# Minibinder variants against a PPOX class probable F420-dependent enzyme

The target was a PPOX class probable F420-dependent enzyme from Actinomycetes.

Target sequence: MVGKPEAVQLDNATRMLVEGKNFATVATLNADGSPHTSVVWLDADDGAVVFSTTTNRRKGRNLARDPRVSLTVIDAENPYRTVDIAGIAELIDDPEKTLPMRLSHKYVDADPPLEPNTVHRLIVRVTPHRITGFTGTRS

Starting binder: SSLSDKEYEELMKELEKIAKKDPNFKQAFDAVIENYEQQKEPALTFAEFEVLLLMLLQVYLKNKKENGSDKMTEKQSKLVITQLILFQ

Folding the sequences together gives this model.
């Protein structure tokens, strides 16, 4: 049995992409093992990557069952600059909906829509275990 | 849910009326509808859909009250649409 994968640090280039106003595609696993993808806003959090979902969204349900997650961040100003991050998700209750607030202000300088109390927000905190980047030539 | 069936029907009629005369509003309205239809999930998803419909109406009415315009701006419409990412 090979050793467990170790967490890796966000290098500066990866951290800049994650902290920027870039979109990420997130891949999670359905119960039958097929992939599910969706687009998220995200940010960095002490060496991890965070995004918001709800207990009812497909990615939220998928990650509660199987915490394996992969995401790609694409530089909005140069789509040939990307980073792929594979890791393990921790789901943290967000009853005050702090992460949607933070992300909405980061990306669009506005409060997010008010949600009824029946919407249960989660912070998905991804610890990276593998990071690969791509920088295509574009001048 | 938050709205009775009758209240929901009245809300939808009002929103459709605005969408007929306001292209920027129509664009945001159609995006909210499409977001819900692609979800196809239980009652909590419908409750979020109702919230988004009410938010859209509130943006329109606030703009009318504060700016005297019966037309949503392109910026307001794009803001609503971009924030739908939080509900994917």

All structures and binding effects described here were computed from models rather than measured.

1. The first candidate made the changes E41Q/Q83N to the starting binder, the initial baseline. Binder Glu41, in a loop, had formed a salt bridge with target Arg61, while Gln83, in helix 4, touched target Trp41, Val108 and Pro113 and hydrogen-bonded to Ser104 and the Asp111 backbone. Predicted affinity was lower. The candidate could not be placed reliably on the target, which left the cause open.

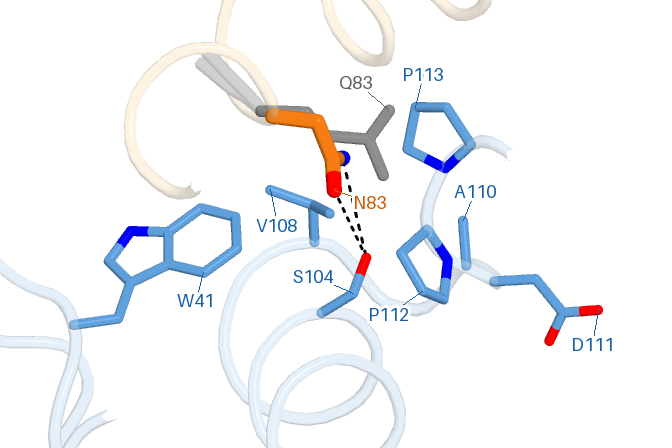
Q83N near target Trp41, Ser104 and Pro113, with the old side chain gray, the new one orange and target residues blue. Only one of the repeated predictions is pictured each time, with dashes for its possible hydrogen bonds; the text counts only contacts that most of the models share.

2. I85V/F87D altered helix 4, where Ile85 had rested against target Val39, Val40 and Trp41, and Phe87 against target Pro113 and Glu115. The candidate scored below the baseline. No dependable binding position emerged, though a smaller nonpolar surface and an acid near target Glu115 were both plausible costs.

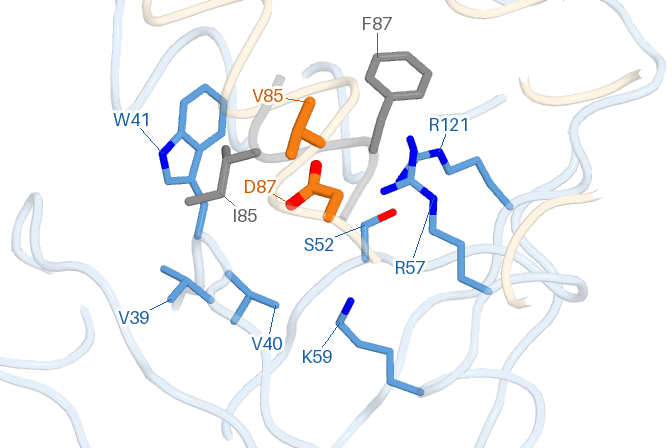
I85V/F87D with target Val39, Val40, Trp41 and Arg57.

3. P42D/T82S replaced a loop proline that had no consistent target contact and a helix 4 threonine that touched target Val108. The modelled interface improved greatly, and this became the baseline. Binder Asp42 lay against target Arg57 and Arg58, making backbone-mediated hydrogen bonds with both, and the backbone of binder Ala43 also bonded to that Arg57. Binder Ser82 met target Trp41. A less constrained, acidic loop probably suited this basic patch, but neither change was tested alone.

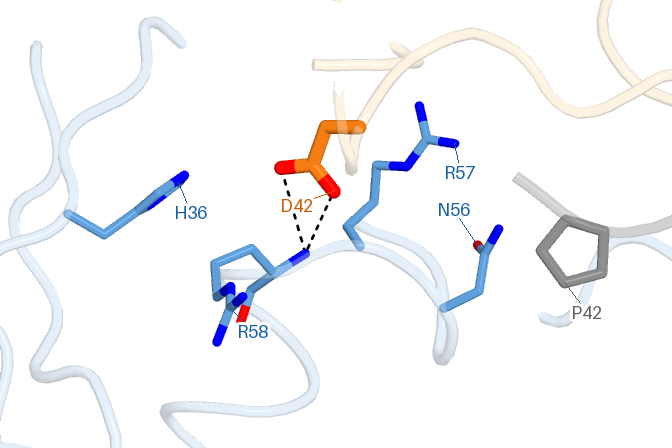
P42D near target Arg57 and Arg58, with the old binder laid onto the new pose.

4. In M55S/L86E, the helix 3 methionine had touched target Pro113, and the helix 4 leucine had touched target Trp41 and Pro100. The pair was predicted to diminish binding sharply. Binder Ser55 only grazed target Pro113, and binder Glu86 lost target Pro100 while keeping a backbone hydrogen bond to Arg121. Polar side chains likely covered these nonpolar rings poorly.

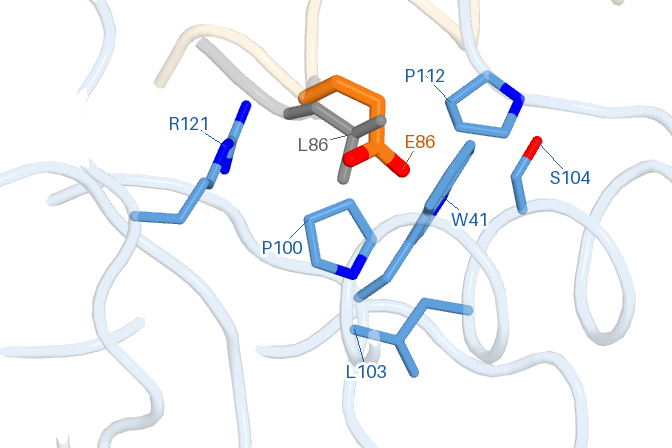
L86E among target Trp41, Pro100 and Arg121.

5. L86Y/Q88F changed the same leucine and the binder's terminal Gln88, whose backbone had hydrogen-bonded to target Lys59. This candidate scored far below the baseline. Its placement was too uncertain to assign contacts, so a poor fit for either new ring remained conjecture.

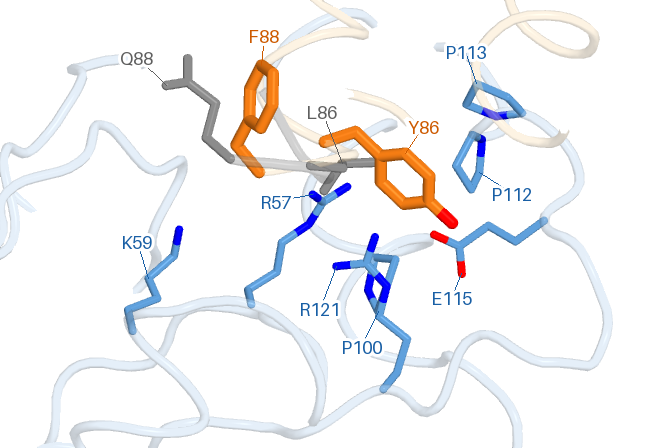
L86Y/Q88F with target Lys59, Pro100 and Arg121.

6. S2I/F87Y involved binder Ser2, which had no lasting partner, and Phe87, which lay against target Pro113 and Glu115. Predicted affinity was higher, and both changes were carried forward. Binder Ile2 reached target Pro116, while Tyr87 kept the ring's contacts and added a hydrogen bond to target Glu115. Either the added nonpolar contact or the new hydroxyl could have been responsible.

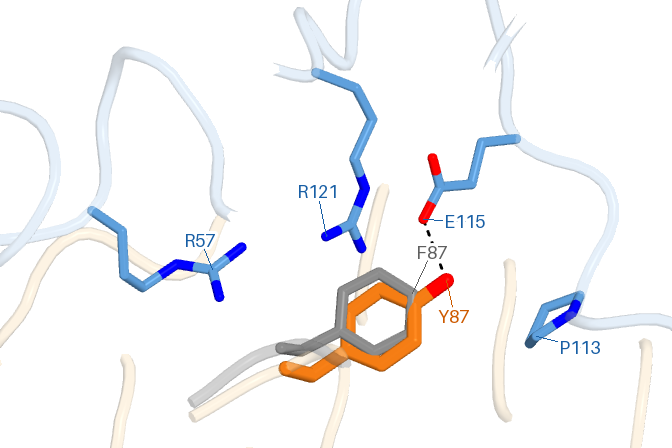
F87Y beside target Pro113 and Glu115.

7. Before Q83T/Q88R, binder Gln83 had hydrogen-bonded to target Ser104 and touched Pro113, and the binder's Gln88 backbone had bonded to target Arg57 and Lys59. Predicted affinity was essentially unchanged, and the baseline stayed. The threonine retained only the proline contact, suggesting that the serine bond was dispensable. The arginine kept both backbone bonds, which need no particular side chain.

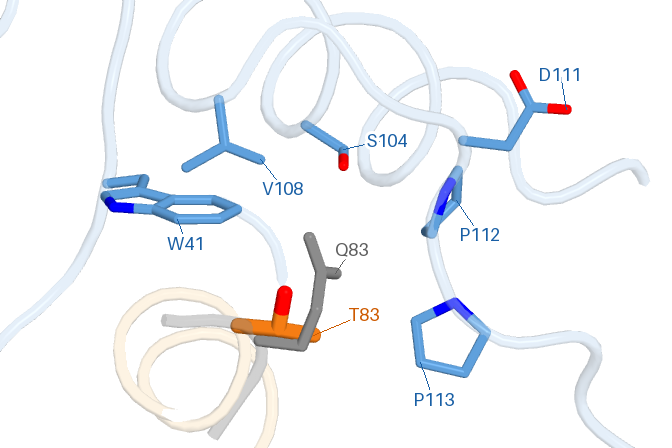
Q83T near target Ser104 and Pro113.

8. L44F/L86V exchanged loop residue Leu44, which had skimmed target Arg57, and Leu86, which sat against target Trp41 and Pro100. The modelled interface deteriorated markedly. Binder Phe44 leaned on target Arg57 and Val86 kept the leucine's partners, so these contacts did not explain the drop. Valine, shorter and less favorable in helices, may have fitted less well, or the phenylalanine may have disturbed the loop.

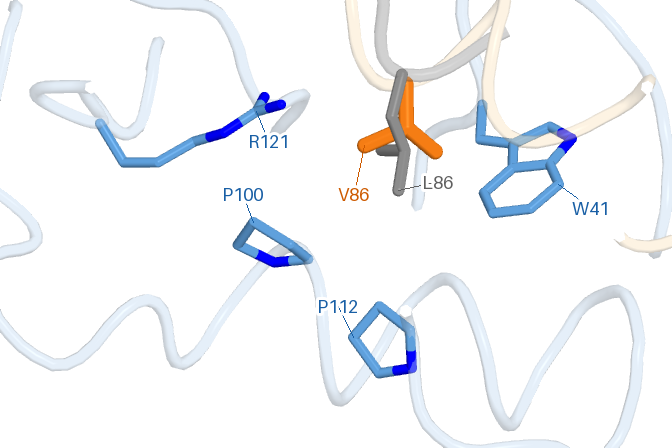
L86V with target Trp41, Pro100 and Arg121.

9. A47E/I85L changed Ala47 in helix 3, marginally in contact with target Thr118, and Ile85, which met target Phe23, Val39, Val40 and Trp41. It scored about level with the baseline and was not kept. Binder Glu47 hydrogen-bonded to target Thr118 and touched Pro116, while binder Leu85 lost target Val40. These differences may have been minor or may have cancelled.

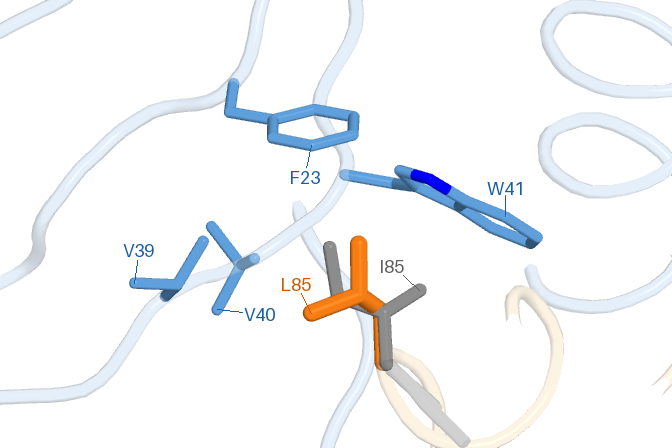
I85L against target Phe23, Val39, Val40 and Trp41.

10. D42Y/S82F put aromatic rings in place of binder Asp42, salt-bridged to target Arg58 in this baseline, and binder Ser82, which lightly brushed target Trp41 and Val108. Predicted affinity was much lower. Modelling gave no trustworthy arrangement, but the lost charge and crowding at binder position 82 were possible causes.

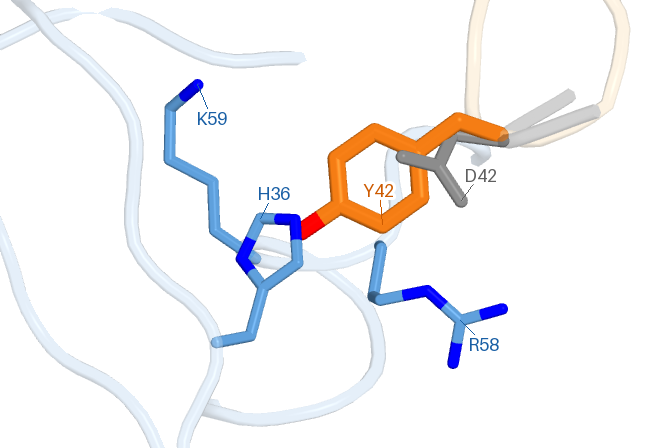
D42Y near target His36, Arg58 and Lys59, with the variant laid onto the earlier design's pose.

11. E48F/Q88H altered the terminal glutamine and Glu48 in helix 3, which had formed a salt bridge with target Arg57 and touched Val119. The candidate scored well below the baseline, a large loss. Binder Phe48 lay against target Glu115 and Pro116 instead, and binder His88 hydrogen-bonded with target Val39 and Lys59. The missing salt bridge may have mattered, as may the bulky ring that replaced it.

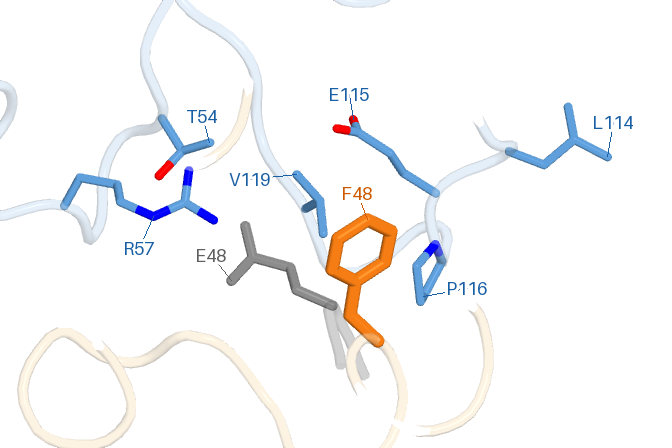
E48F with target Arg57, Glu115, Pro116 and Val119.

12. S1Q/Q83M replaced the binder's first residue, which had no regular contact, and Gln83, the partner of target Ser104 and Pro113. Predicted binding held about steady, so the baseline remained. Binder Gln1 scarcely reached target Thr118, and binder Met83 lay along target Pro112 and Pro113. Nonpolar contact apparently could stand in for the hydrogen bond.

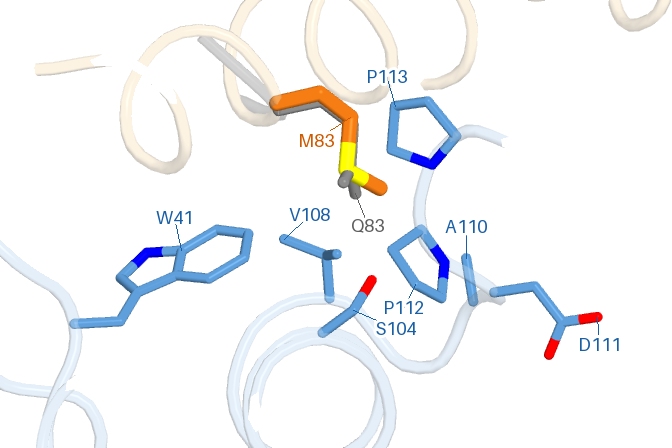
Q83M beside target Ser104, Pro112 and Pro113.

13. D42Y/L44Y changed two loop residues, the aspartate paired with target Arg58 and the leucine at the edge of target Arg57. Together they were predicted to diminish binding. Binder Tyr42 still touched target Arg58 but could not form a salt bridge, and binder Tyr44 found no stable partner. The arginine patch seemed to prefer a small polar residue to a ring.

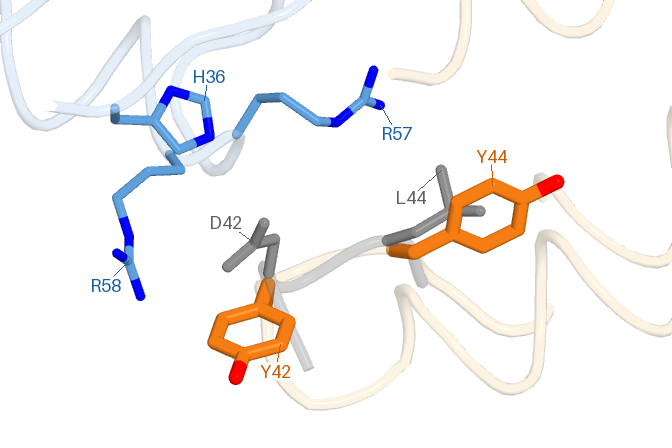
D42Y/L44Y near target His36, Arg57 and Arg58.

14. M55F/L79M altered Met55 in helix 3, which had touched target Pro113, and Leu79 in helix 4, which had touched target Val108 and Ala110. The pair was predicted to boost binding and entered the baseline. Binder Phe55 spanned target Pro112 and Pro113, Met79 kept the leucine's partners, and binder Gln83 also gained target Pro112. Aromatic rings stack well against proline, a plausible explanation, although the methionine's share was not separated.

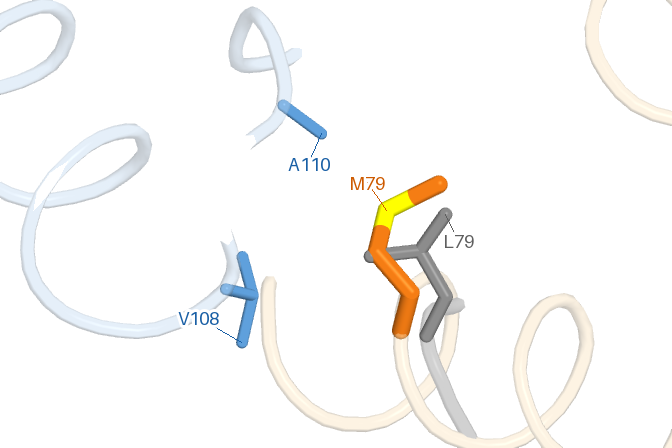
L79M beside target Val108 and Ala110.

15. D42N/L86F replaced binder Asp42, now hydrogen-bonded to target Arg57 and Arg58, and binder Leu86, still against target Trp41 and Pro100. Predicted affinity was about the same, and neither change was adopted. The asparagine hydrogen-bonded to target Arg58, and the phenylalanine added target Leu103 and Pro112 to the leucine's contacts. A charge at binder position 42 may be unnecessary, unless the larger ring offset its loss.

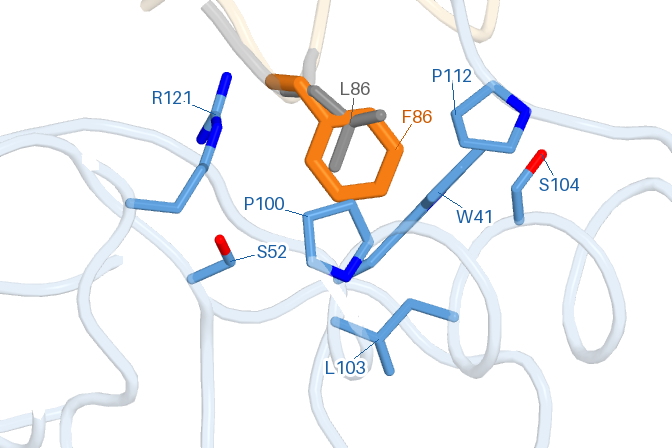
L86F among target Trp41, Pro100, Leu103 and Pro112.

16. Q83V/Y87Q changed two helix 4 residues that had hydrogen-bonded to target Ser104 and Glu115, respectively. The modelled interface deteriorated severely. Binder Val83 touched target Trp41 and Pro113, while binder Gln87 kept only a backbone bond to target Arg57. Since similarly shaped threonine had been tolerated at position 83, losing the aromatic ring seemed the likelier cause.

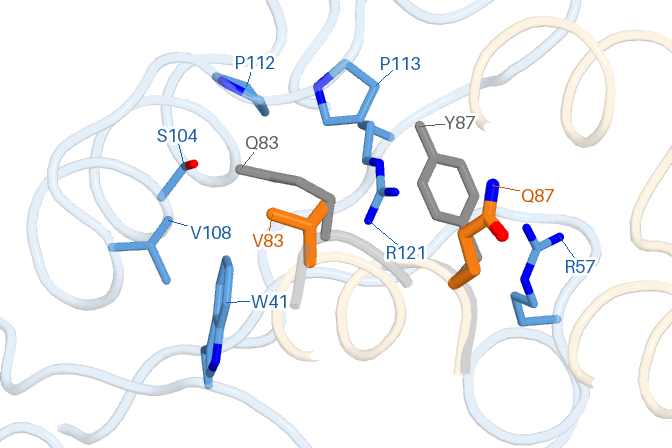
Q83V/Y87Q with target Trp41, Arg57, Ser104 and Pro113.

17. In E41R/L44M, the loop glutamate had formed salt bridges with target Arg58 and Arg61, and the leucine had grazed target Arg57. The candidate scored on a par with the baseline, which was retained. Both new side chains made only slight contact, and binder Glu48 lost its salt bridge. New bonds may have compensated, as binder Gln39 engaged target Arg57 and binder Asp42 engaged target His36 and formed a salt bridge with Arg58.

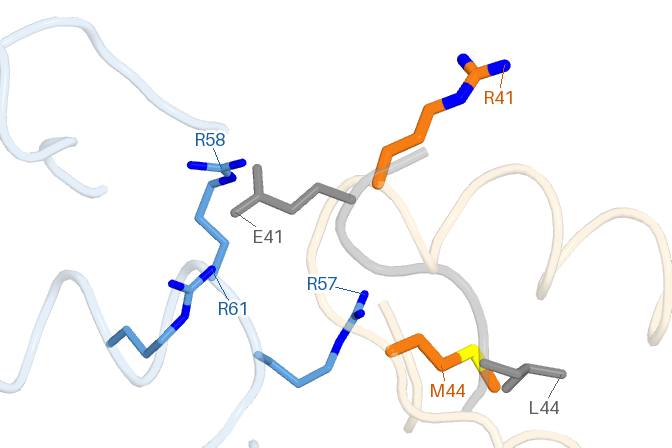
E41R/L44M near target Arg57, Arg58 and Arg61.

18. L52M/Q83F exchanged Leu52 in helix 3, just within reach of target Pro113, and Gln83, which bonded to target Ser104 and touched Pro112 and Pro113. Predicted affinity was lower. Binder Met52 stayed peripheral, while Phe83 met its predecessor's partners plus target Trp41, Val108 and Ala110. Binder Asp42, however, lost contacts with target Arg57 and Arg58, so accommodating the ring may have shifted the binder.

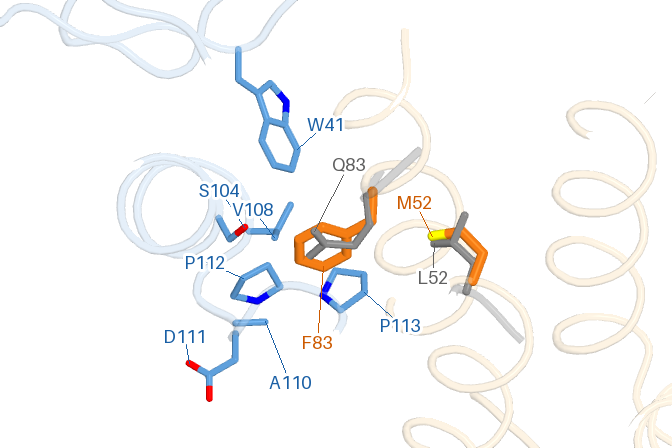
L52M/Q83F with target Trp41, Ser104, Val108 and Pro113.

The best design overall was candidate 14, which carried S2I/P42D/M55F/L79M/T82S/F87Y. Its predicted affinity was far higher than that of the starting binder, and its interface was modelled with confidence.

Final binder: SILSDKEYEELMKELEKIAKKDPNFKQAFDAVIENYEQQKEDALTFAEFEVLLLFLLQVYLKNKKENGSDKMTEKQSKMVISQLILYQ

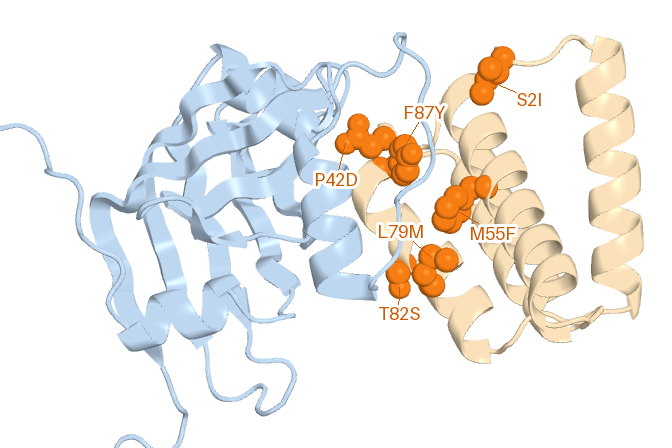
The final complex, with the target pale blue, the binder pale orange and side chains that differ from the start as orange spheres.

The predictions favored a largely nonpolar face on binder helices 3 and 4. Phe55 covered target Pro112 and Pro113, Met79 met target Val108 and Ala110, and isoleucine or leucine at 85 met target Val39 and Trp41. Leucine or phenylalanine suited position 86, against target Trp41 and Pro100. Position 87 did best with an aromatic ring, and tyrosine there could also bond to target Glu115. Isoleucine at 2 added contact with target Pro116.

Facing target Arg57 and Arg58, the models favored aspartate or asparagine at binder position 42, with glutamate retained at 48. They also favored a small residue at 82 and accepted glutamine, threonine or methionine at 83. All changes came in pairs, so single-position preferences remain inferences. With that limit, the predictions argued against aromatic rings at 42, 48, 82 and 83, serine at 55, glutamate, valine or tyrosine at 86, and aspartate or glutamine at 87.